# Designing a nanobody against a limonene-1,2-epoxide hydrolase domain

The binder covers a largely helical surface near the target's N-terminus, where alanines and leucines lie among charged side chains, bordered by loops and a little strand. The target is a limonene-1,2-epoxide hydrolase domain-containing protein from Novosphingobium sp. PC22D, and the binder is a 121-residue nanobody, numbered sequentially. Every structure and binding effect described here is computed, not measured.

Target: MKPPDERVALVEAFCEAWSGPDWERIEALLAAEILYLNGPLPPLRGHAAVMNYLQSAGPFDAVRWDILHIARRGDTVLTERVDRMWMDGRTVALPIMGAFRLENGLIAEWRDYFDLASYRAQQTAVD

Starting nanobody: QVQLVESGGGLVQPGGSLRLSCAASGINFEFSIVGWYRQAPGKQRELVARSHPDGNTIYADSVKGRFTISRDNDKSTVYLQMNSLKPEDTAVYYCNIYYIDASRPELIKSWGQGTQVTVSS

Predicted structure:
């Protein structure tokens, strides 16, 4: 059994909290002055601003973030994942590269990189 | 495993004060998210106050200005100072902790057994 990596475990717990999503667990892991960069969109700073933004994306029927690979350097955890969202009969599966800088056992910076056009196309797709 | 032991509940008159304590063991308390929830009969359990490791605190609107959460990392203990108590504050108060277990990919939630607070004349 390899030694636990608490920083990796924190980010894994954050991604797992999106299964639901569990807003209480999500908000619990964000620092008060969190910086959130959501792809090409303007950055958001502050716990309230980030939580308001995240919650505005719903409601979801289901969410699951699948981590494909995870690695750490210092206080930064990097993820390759697929964020899956089911909404109103539509399915979104969005490949994301994420970077999470941790401080005081909380996420202090969260940067996601993804193809925004692909996301928008999946949200509005008609069969 | 993680154990949470609440104390400090009781019967108090309206306008009175109580101080709840919750001692935690079996975890890294310093980086845990700790707090208090309450449940009145026939009601859902609701957040009262939460203390985050970076010093941020969260209060339910109904208790703001009357209740104060604090933590003592050296004693692995979280406190709730309850002032200006009202009959509406009558409930079982539960200590709550969120923590990371590196062997599992989830934020684990644990509860104490609860302590009764009754505000009545």
């Amino acid at each position: 059994m390899k030694p636990p990596d608490e920083r990796v475990a924190l980010v894994e717990a954050f991604c797992e909290a999106w299964s639901g999503p569990d807003w209480e667990r999500i908000e619990a892991l964000l620092a008060a002055e969190i910086l959130y960069l959501n792809g090409p969109l303007p950055p958001l700073r502050g716990h309230a601003a980030v939580m308001n933004y995240l919650q505005s994306a719903g409601p979801f029927d289901a969410v699951r973030w699948d981590i494909l690979h995870i690695a750490r350097r210092g206080d930064t955890v990097l993820t390759e994942r697929v964020d899956r969202m089911w909404m109103d009969g539509r399915t979104v599966a969005l490949p994301i590269m994420g970077a999470f800088r941790l401080e005081n056992g909380l996420i202090a910076e969260w940067r996601d990189y993804f193809d925004l056009a692909s996301y928008r196309a999946q949200q509005t797709a008609v069969d | 495993q993680v154990q949470l032991v609440e104390s400090g509940g009781g019967l108090v008159q309206p306008g009175g004060s109580l101080r709840l304590s919750c001692a935690a063991s079996g975890i890294n308390f310093e980086f845990s998210i700790v707090g208090w929830y309450r449940q009145a009969p026939g009601k859902q359990r609701e957040l009262v106050a939460r203390s985050h490791p970076d010093g941020n605190t969260i209060y339910a609107d109904s208790v703001k200005g009357r209740f104060t959460i604090s933590r003592d990392n050296d004693k692995s203990t979280v406190y709730l100072q309850m002032n200006s108590l009202k009959p509406e504050d009558t409930a079982v108060y539960y200590c709550n902790i969120y923590y990371i277990d590196a062997s599992r990919p989830e934020l684990i939630k644990s509860w104490g057994q609860g302590t009764q607070v009754t505000v009545s004349s």

At the start, CDR2 lies against target A28, A32 and L106, with binder R50 forming salt bridges to target E24 and E27. CDR3 reaches from target P4 to L29, and in CDR1, F31 rests on target N104. Mutations always refer to the binder.

## 1. I33V/A102Y/P105A/I108P

I33V/A102Y/P105A/I108P comes out far behind the starting design in the prediction and has no reliable pose. In CDR3, A102 originally sits against target P4 and E6, and P105 against target E12, while I33 and I108 make little or no contact. Tyrosine may crowd the site, or the relocated proline may reshape the loop, but these effects cannot be separated.

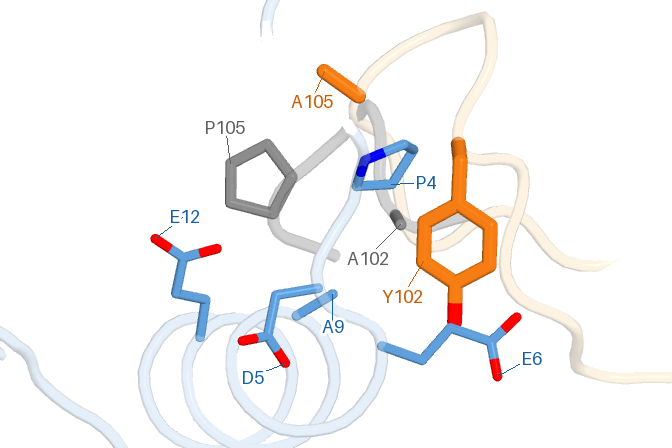
A102Y and P105A are laid onto the earlier pose near target P4, E6 and E12, with old side chains gray, new ones orange and target residues blue. The close-ups each come from a single predicted structure, whose polar contacts are dashed; the discussion ignores those that don't recur across predictions.

## 2. P53F

With P53F alone, predicted affinity decreases sharply. The CDR2 proline rests on target L106, whereas the phenylalanine variant cannot be placed with confidence. Both residues are nonpolar, so proline's compactness or its restraint of the backbone probably matters.

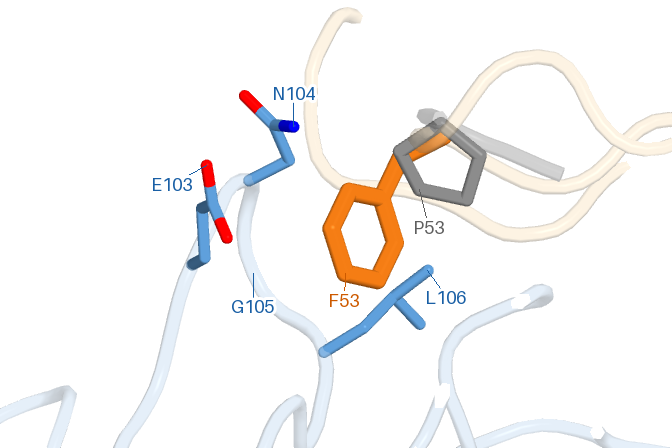
P53F is laid onto the earlier pose near target N104, G105 and L106.

## 3. H52L/N56S/Y98H

H52L/N56S/Y98H is strongly disfavored by the calculation. In CDR2, H52 and N56 originally touch target A28 and A32, while Y98 in CDR3 hydrogen-bonds to target E24 and leans on R25. No dependable pose remains to show which change is costly.

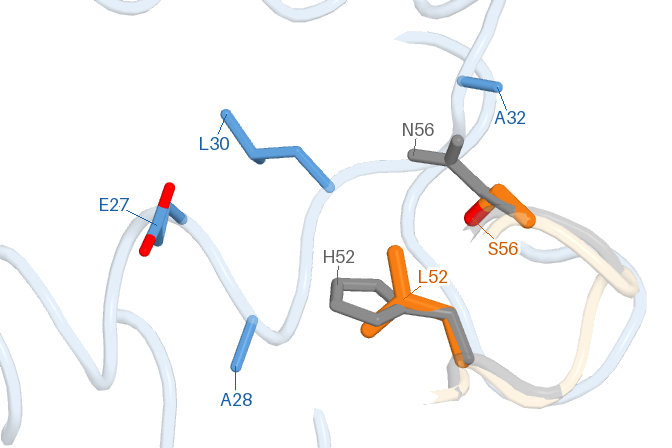
H52L and N56S are laid onto the earlier pose near target E27, A28 and A32.

## 4. I33W/R50Y/D54V/L107V

I33W/R50Y/D54V/L107V is a much poorer predicted binder, with no settled pose. Tyrosine cannot reproduce R50's salt bridges, and valine lacks the polar side chain with which D54 hydrogen-bonds to the target A32 backbone. The variant also adds bulk beside target A28 and shortens L107, which lies on target R25 and L29. Any of these could contribute.

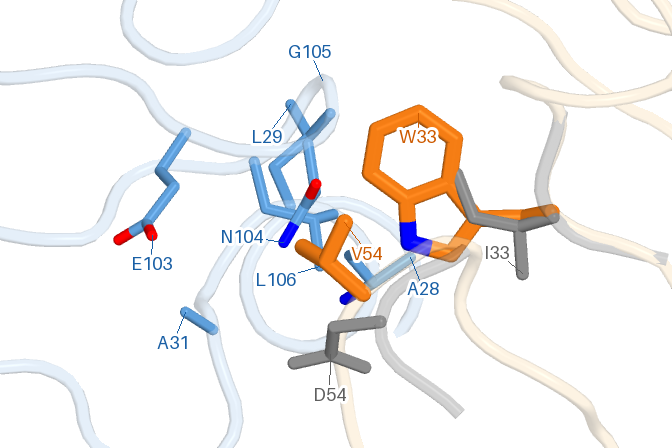
D54V and I33W are laid onto the earlier pose near target A28, A31 and L106.

## 5. P105G

P105G is predicted to strengthen binding and replaces the start as the best design so far. The contact between this CDR3 proline and target E12 gives way to a backbone-to-backbone hydrogen bond with target A13. Glycine has an amide hydrogen that proline lacks, and no side chain, so it plausibly lets the loop settle close to the helix.

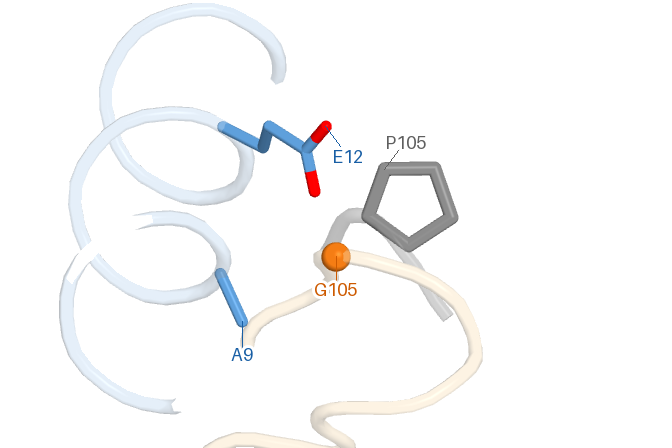
P105G is shown with target A9 and E12.

## 6. H52W/N56M/L107I

H52W/N56M/L107I comes out behind the P105G design in the prediction. Binder W52 keeps histidine's contact with target A28, hydrogen-bonds to its backbone and reaches target L106. M56 adds target H47, and I107 adds target A13 while retaining leucine's contacts. These gains do not explain the result: a larger interface need not be a better one.

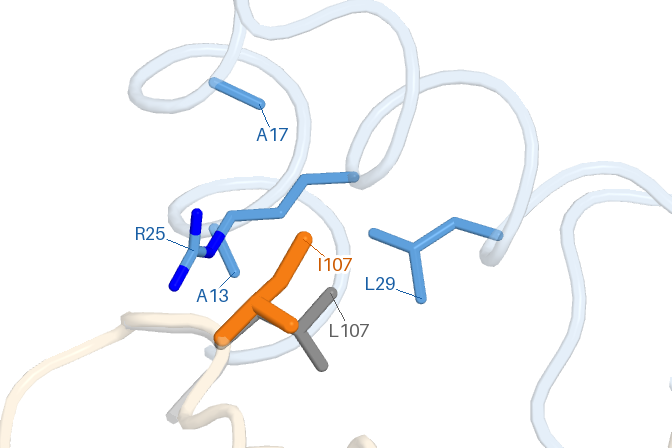
L107I is shown with target A13, R25 and L29.

## 7. F31D/A102L/E106T

For F31D/A102L/E106T, predicted affinity falls steeply. The pose shifts, and binder position 31 loses its hold on target N104 and G105. Position 102 leaves target P4 for R64 and W86, while binder 106 goes from grazing target A13 to grazing W86. The new charge in CDR1 or the larger side chain in CDR3 may unsettle the original fit.

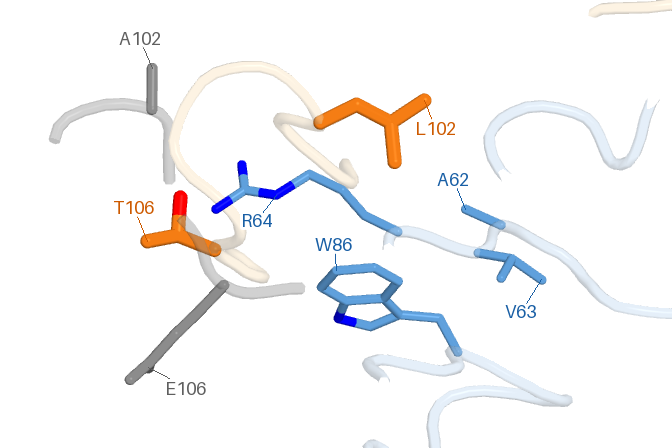
A102L and E106T are shown near target R64 and W86, with the old binder laid onto the new pose.

## 8. D54S

The calculation disfavors D54S. The CDR2 aspartate hydrogen-bonds to the target A32 backbone and touches target L106, but the serine variant docks differently, with S54 against target Y119. Aspartate therefore seems to help hold this CDR2 arrangement in a way that the shorter, neutral serine does not.

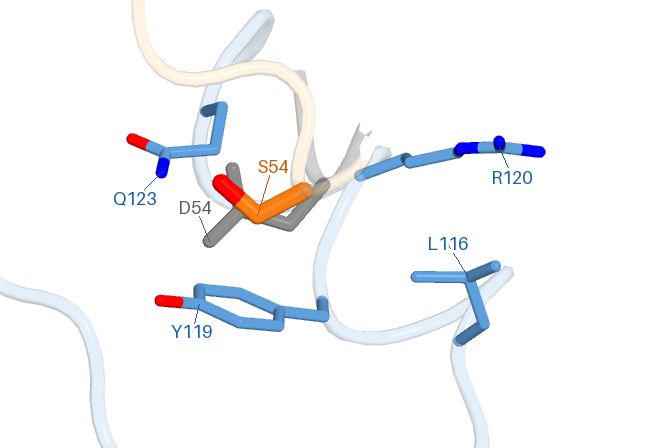
D54S is shown near target L116, Y119 and R120, with the old binder laid onto the new pose.

## 9. I33E/H52W/G105I

I33E/H52W/G105I is predicted to weaken binding greatly, and its placement is uncertain. It puts a charge beside nonpolar target A28 and a branched side chain where binder G105 approaches target A13. Tryptophan at 52 is compatible with a defined pose in variant 6, so suspicion falls more on the other two mutations.

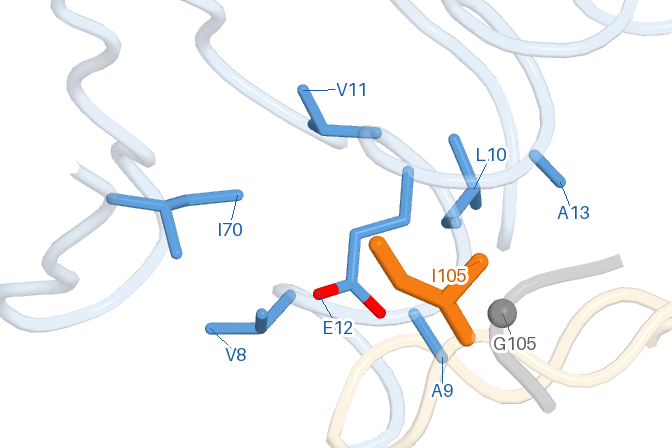
G105I is laid onto the earlier pose near target A9, E12 and A13.

## 10. F31G/A102T/L107F

F31G/A102T/L107F lands far behind in the prediction, without a trustworthy pose. It removes the ring that touches target N104 and G105, adds a hydroxyl near target P4, and enlarges the side chain facing target R25 and L29. Lost packing and crowding are both possible causes.

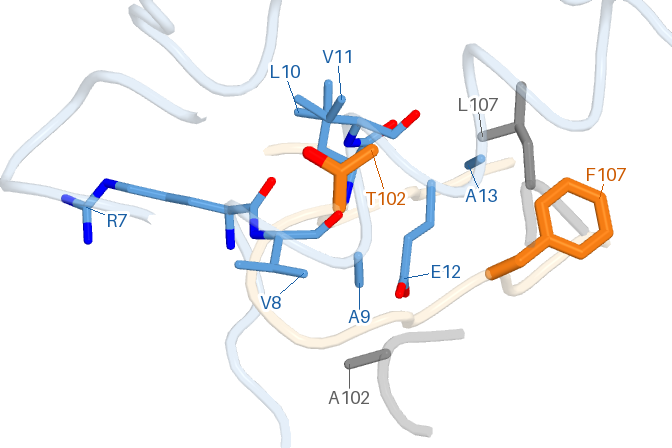
A102T and L107F are laid onto the earlier pose near target A9, L10 and A13.

## 11. F31L/H52K/A102V

With F31L/H52K/A102V, predicted affinity increases, and all three mutations join P105G in the best design so far. Where H52 simply rests on target A28, K52 also forms a salt bridge with target E27, touches target L106 and hydrogen-bonds to the backbone of target E27, A28 and L30. Lysine's ammonium group suits the carbonyls exposed at the end of a helix.

Binder V102 extends alanine's contact with target P4 to E6 and A9, while L31 sits more loosely than phenylalanine. Binder D54 gains target N104 but loses its bond to A32, and R50 loses its bridge to target E24. Lysine is an attractive explanation for the net gain, though no variant isolates it.

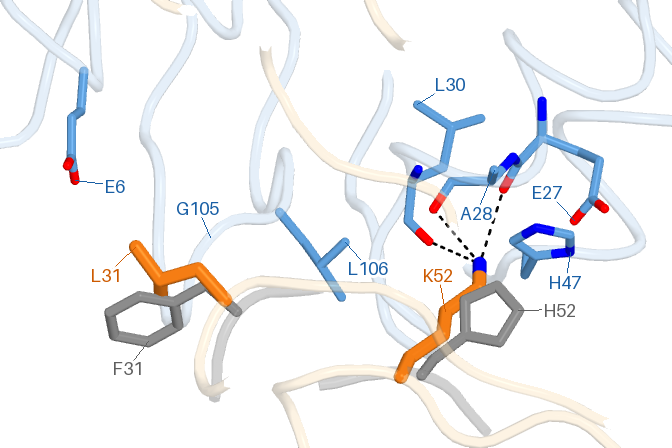
H52K and F31L are shown with target E6, E27, A28, L30 and L106.

## 12. P53M/V102L/G105Y

P53M/V102L/G105Y is heavily disfavored by the calculation and yields no clear pose. It enlarges the residues facing target L106, P4 and A13, respectively. Crowding would fit the earlier variants with bulky side chains at these positions, although the blame cannot be divided.

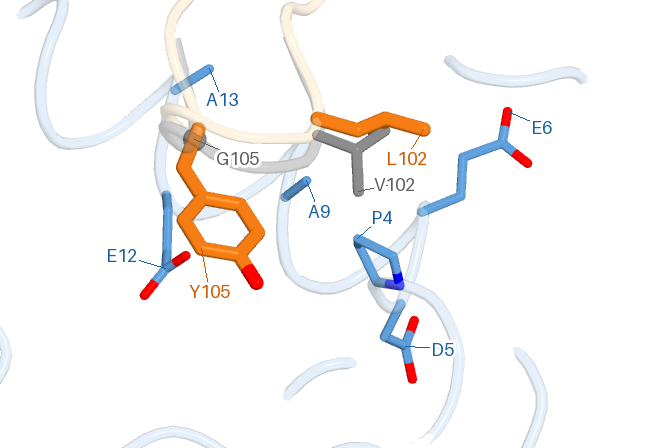
G105Y and V102L are shown with target P4, E6, A9, E12 and A13.

## 13. N28Q/G105L/E106D/L107Y

N28Q/G105L/E106D/L107Y makes a far poorer predicted binder that cannot be reliably docked. Binder N28 and E106 only brush target E6 and A13, and their replacements are conservative. The likelier problem is added bulk at binder 105 and 107, whose backbones hydrogen-bond to target A13 and R25.

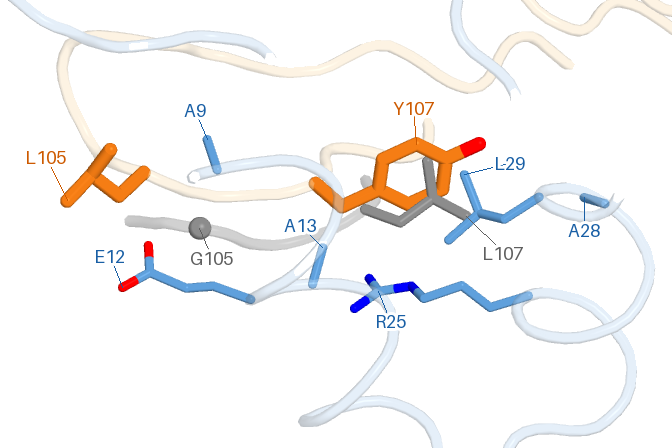
L107Y and G105L are shown with target A13, R25 and L29.

## 14. I108E

I108E leaves predicted affinity essentially unchanged and is not kept. This CDR3 isoleucine has no persistent target contact, and glutamate only skims target R25. Opposite charges at the rim evidently offer little here without a salt bridge.

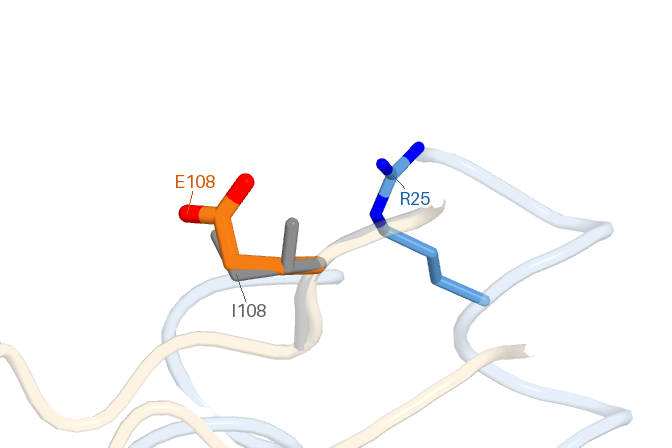
I108E is shown with target R25.

## 15. Y98L/I100V/E106A/I108E

Y98L/I100V/E106A/I108E comes out ahead of variant 11 in the prediction, and all four CDR3 mutations are kept. Binder L98 gives up tyrosine's contacts with target E24 and R25 and just reaches target A28, while binder N56 loses target A32. V100 preserves the packing against target A9 and L10, and A106 and E108 remain peripheral.

The contacts do not explain the gain. Since I108E is neutral alone, the other mutations probably contribute, perhaps by letting a less bulky CDR3 sit more comfortably.

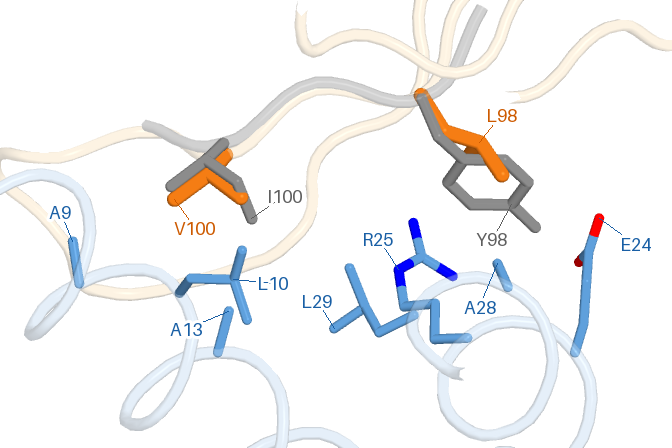
I100V and Y98L are shown with target A9, L10, E24, R25 and A28.

## The resulting design

Variant 15 is the best overall, a far better predicted binder than the start, with a confidently modelled interface. It carries F31L/H52K/Y98L/I100V/A102V/P105G/E106A/I108E.

Final nanobody: QVQLVESGGGLVQPGGSLRLSCAASGINFELSIVGWYRQAPGKQRELVARSKPDGNTIYADSVKGRFTISRDNDKSTVYLQMNSLKPEDTAVYYCNILYVDVSRGALEKSWGQGTQVTVSS

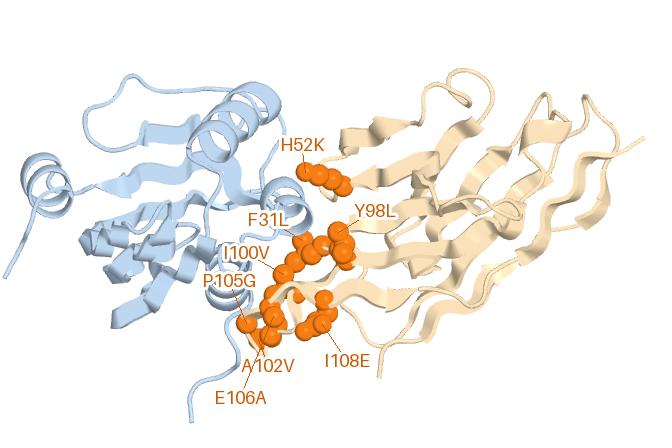
The final complex shows the target in pale blue and the binder in pale orange, with side chains that differ from the start as orange spheres.

## What this target wants

The predictions favor positive side chains facing the target's acidic patch: binder R50 and K52 at target E27, and binder K109 at target E24, despite nearby R25. K52 also engages the backbone around target A28. Next to it, they favor keeping binder P53 and D54 against target L106, since each single substitution tried there lowers predicted affinity.

In CDR3, the predictions favor compact nonpolar residues: V100 on target A9 and L10, V102 on target P4, E6 and A9, and L107 on target R25 and L29. Glycine at binder 105 allows a backbone bond to target A13. At the edges, binder N28 hydrogen-bonds to target E6 and binder I33 rests on target A28, while binder 108 tolerates either isoleucine or glutamate.

The calculations argue against bulky residues at binder 53, 102 and 105 and aromatic ones at 107, although only position 53 is tested with such a change alone. Overall, they favor a close fit with well-placed charges over simply adding contacts.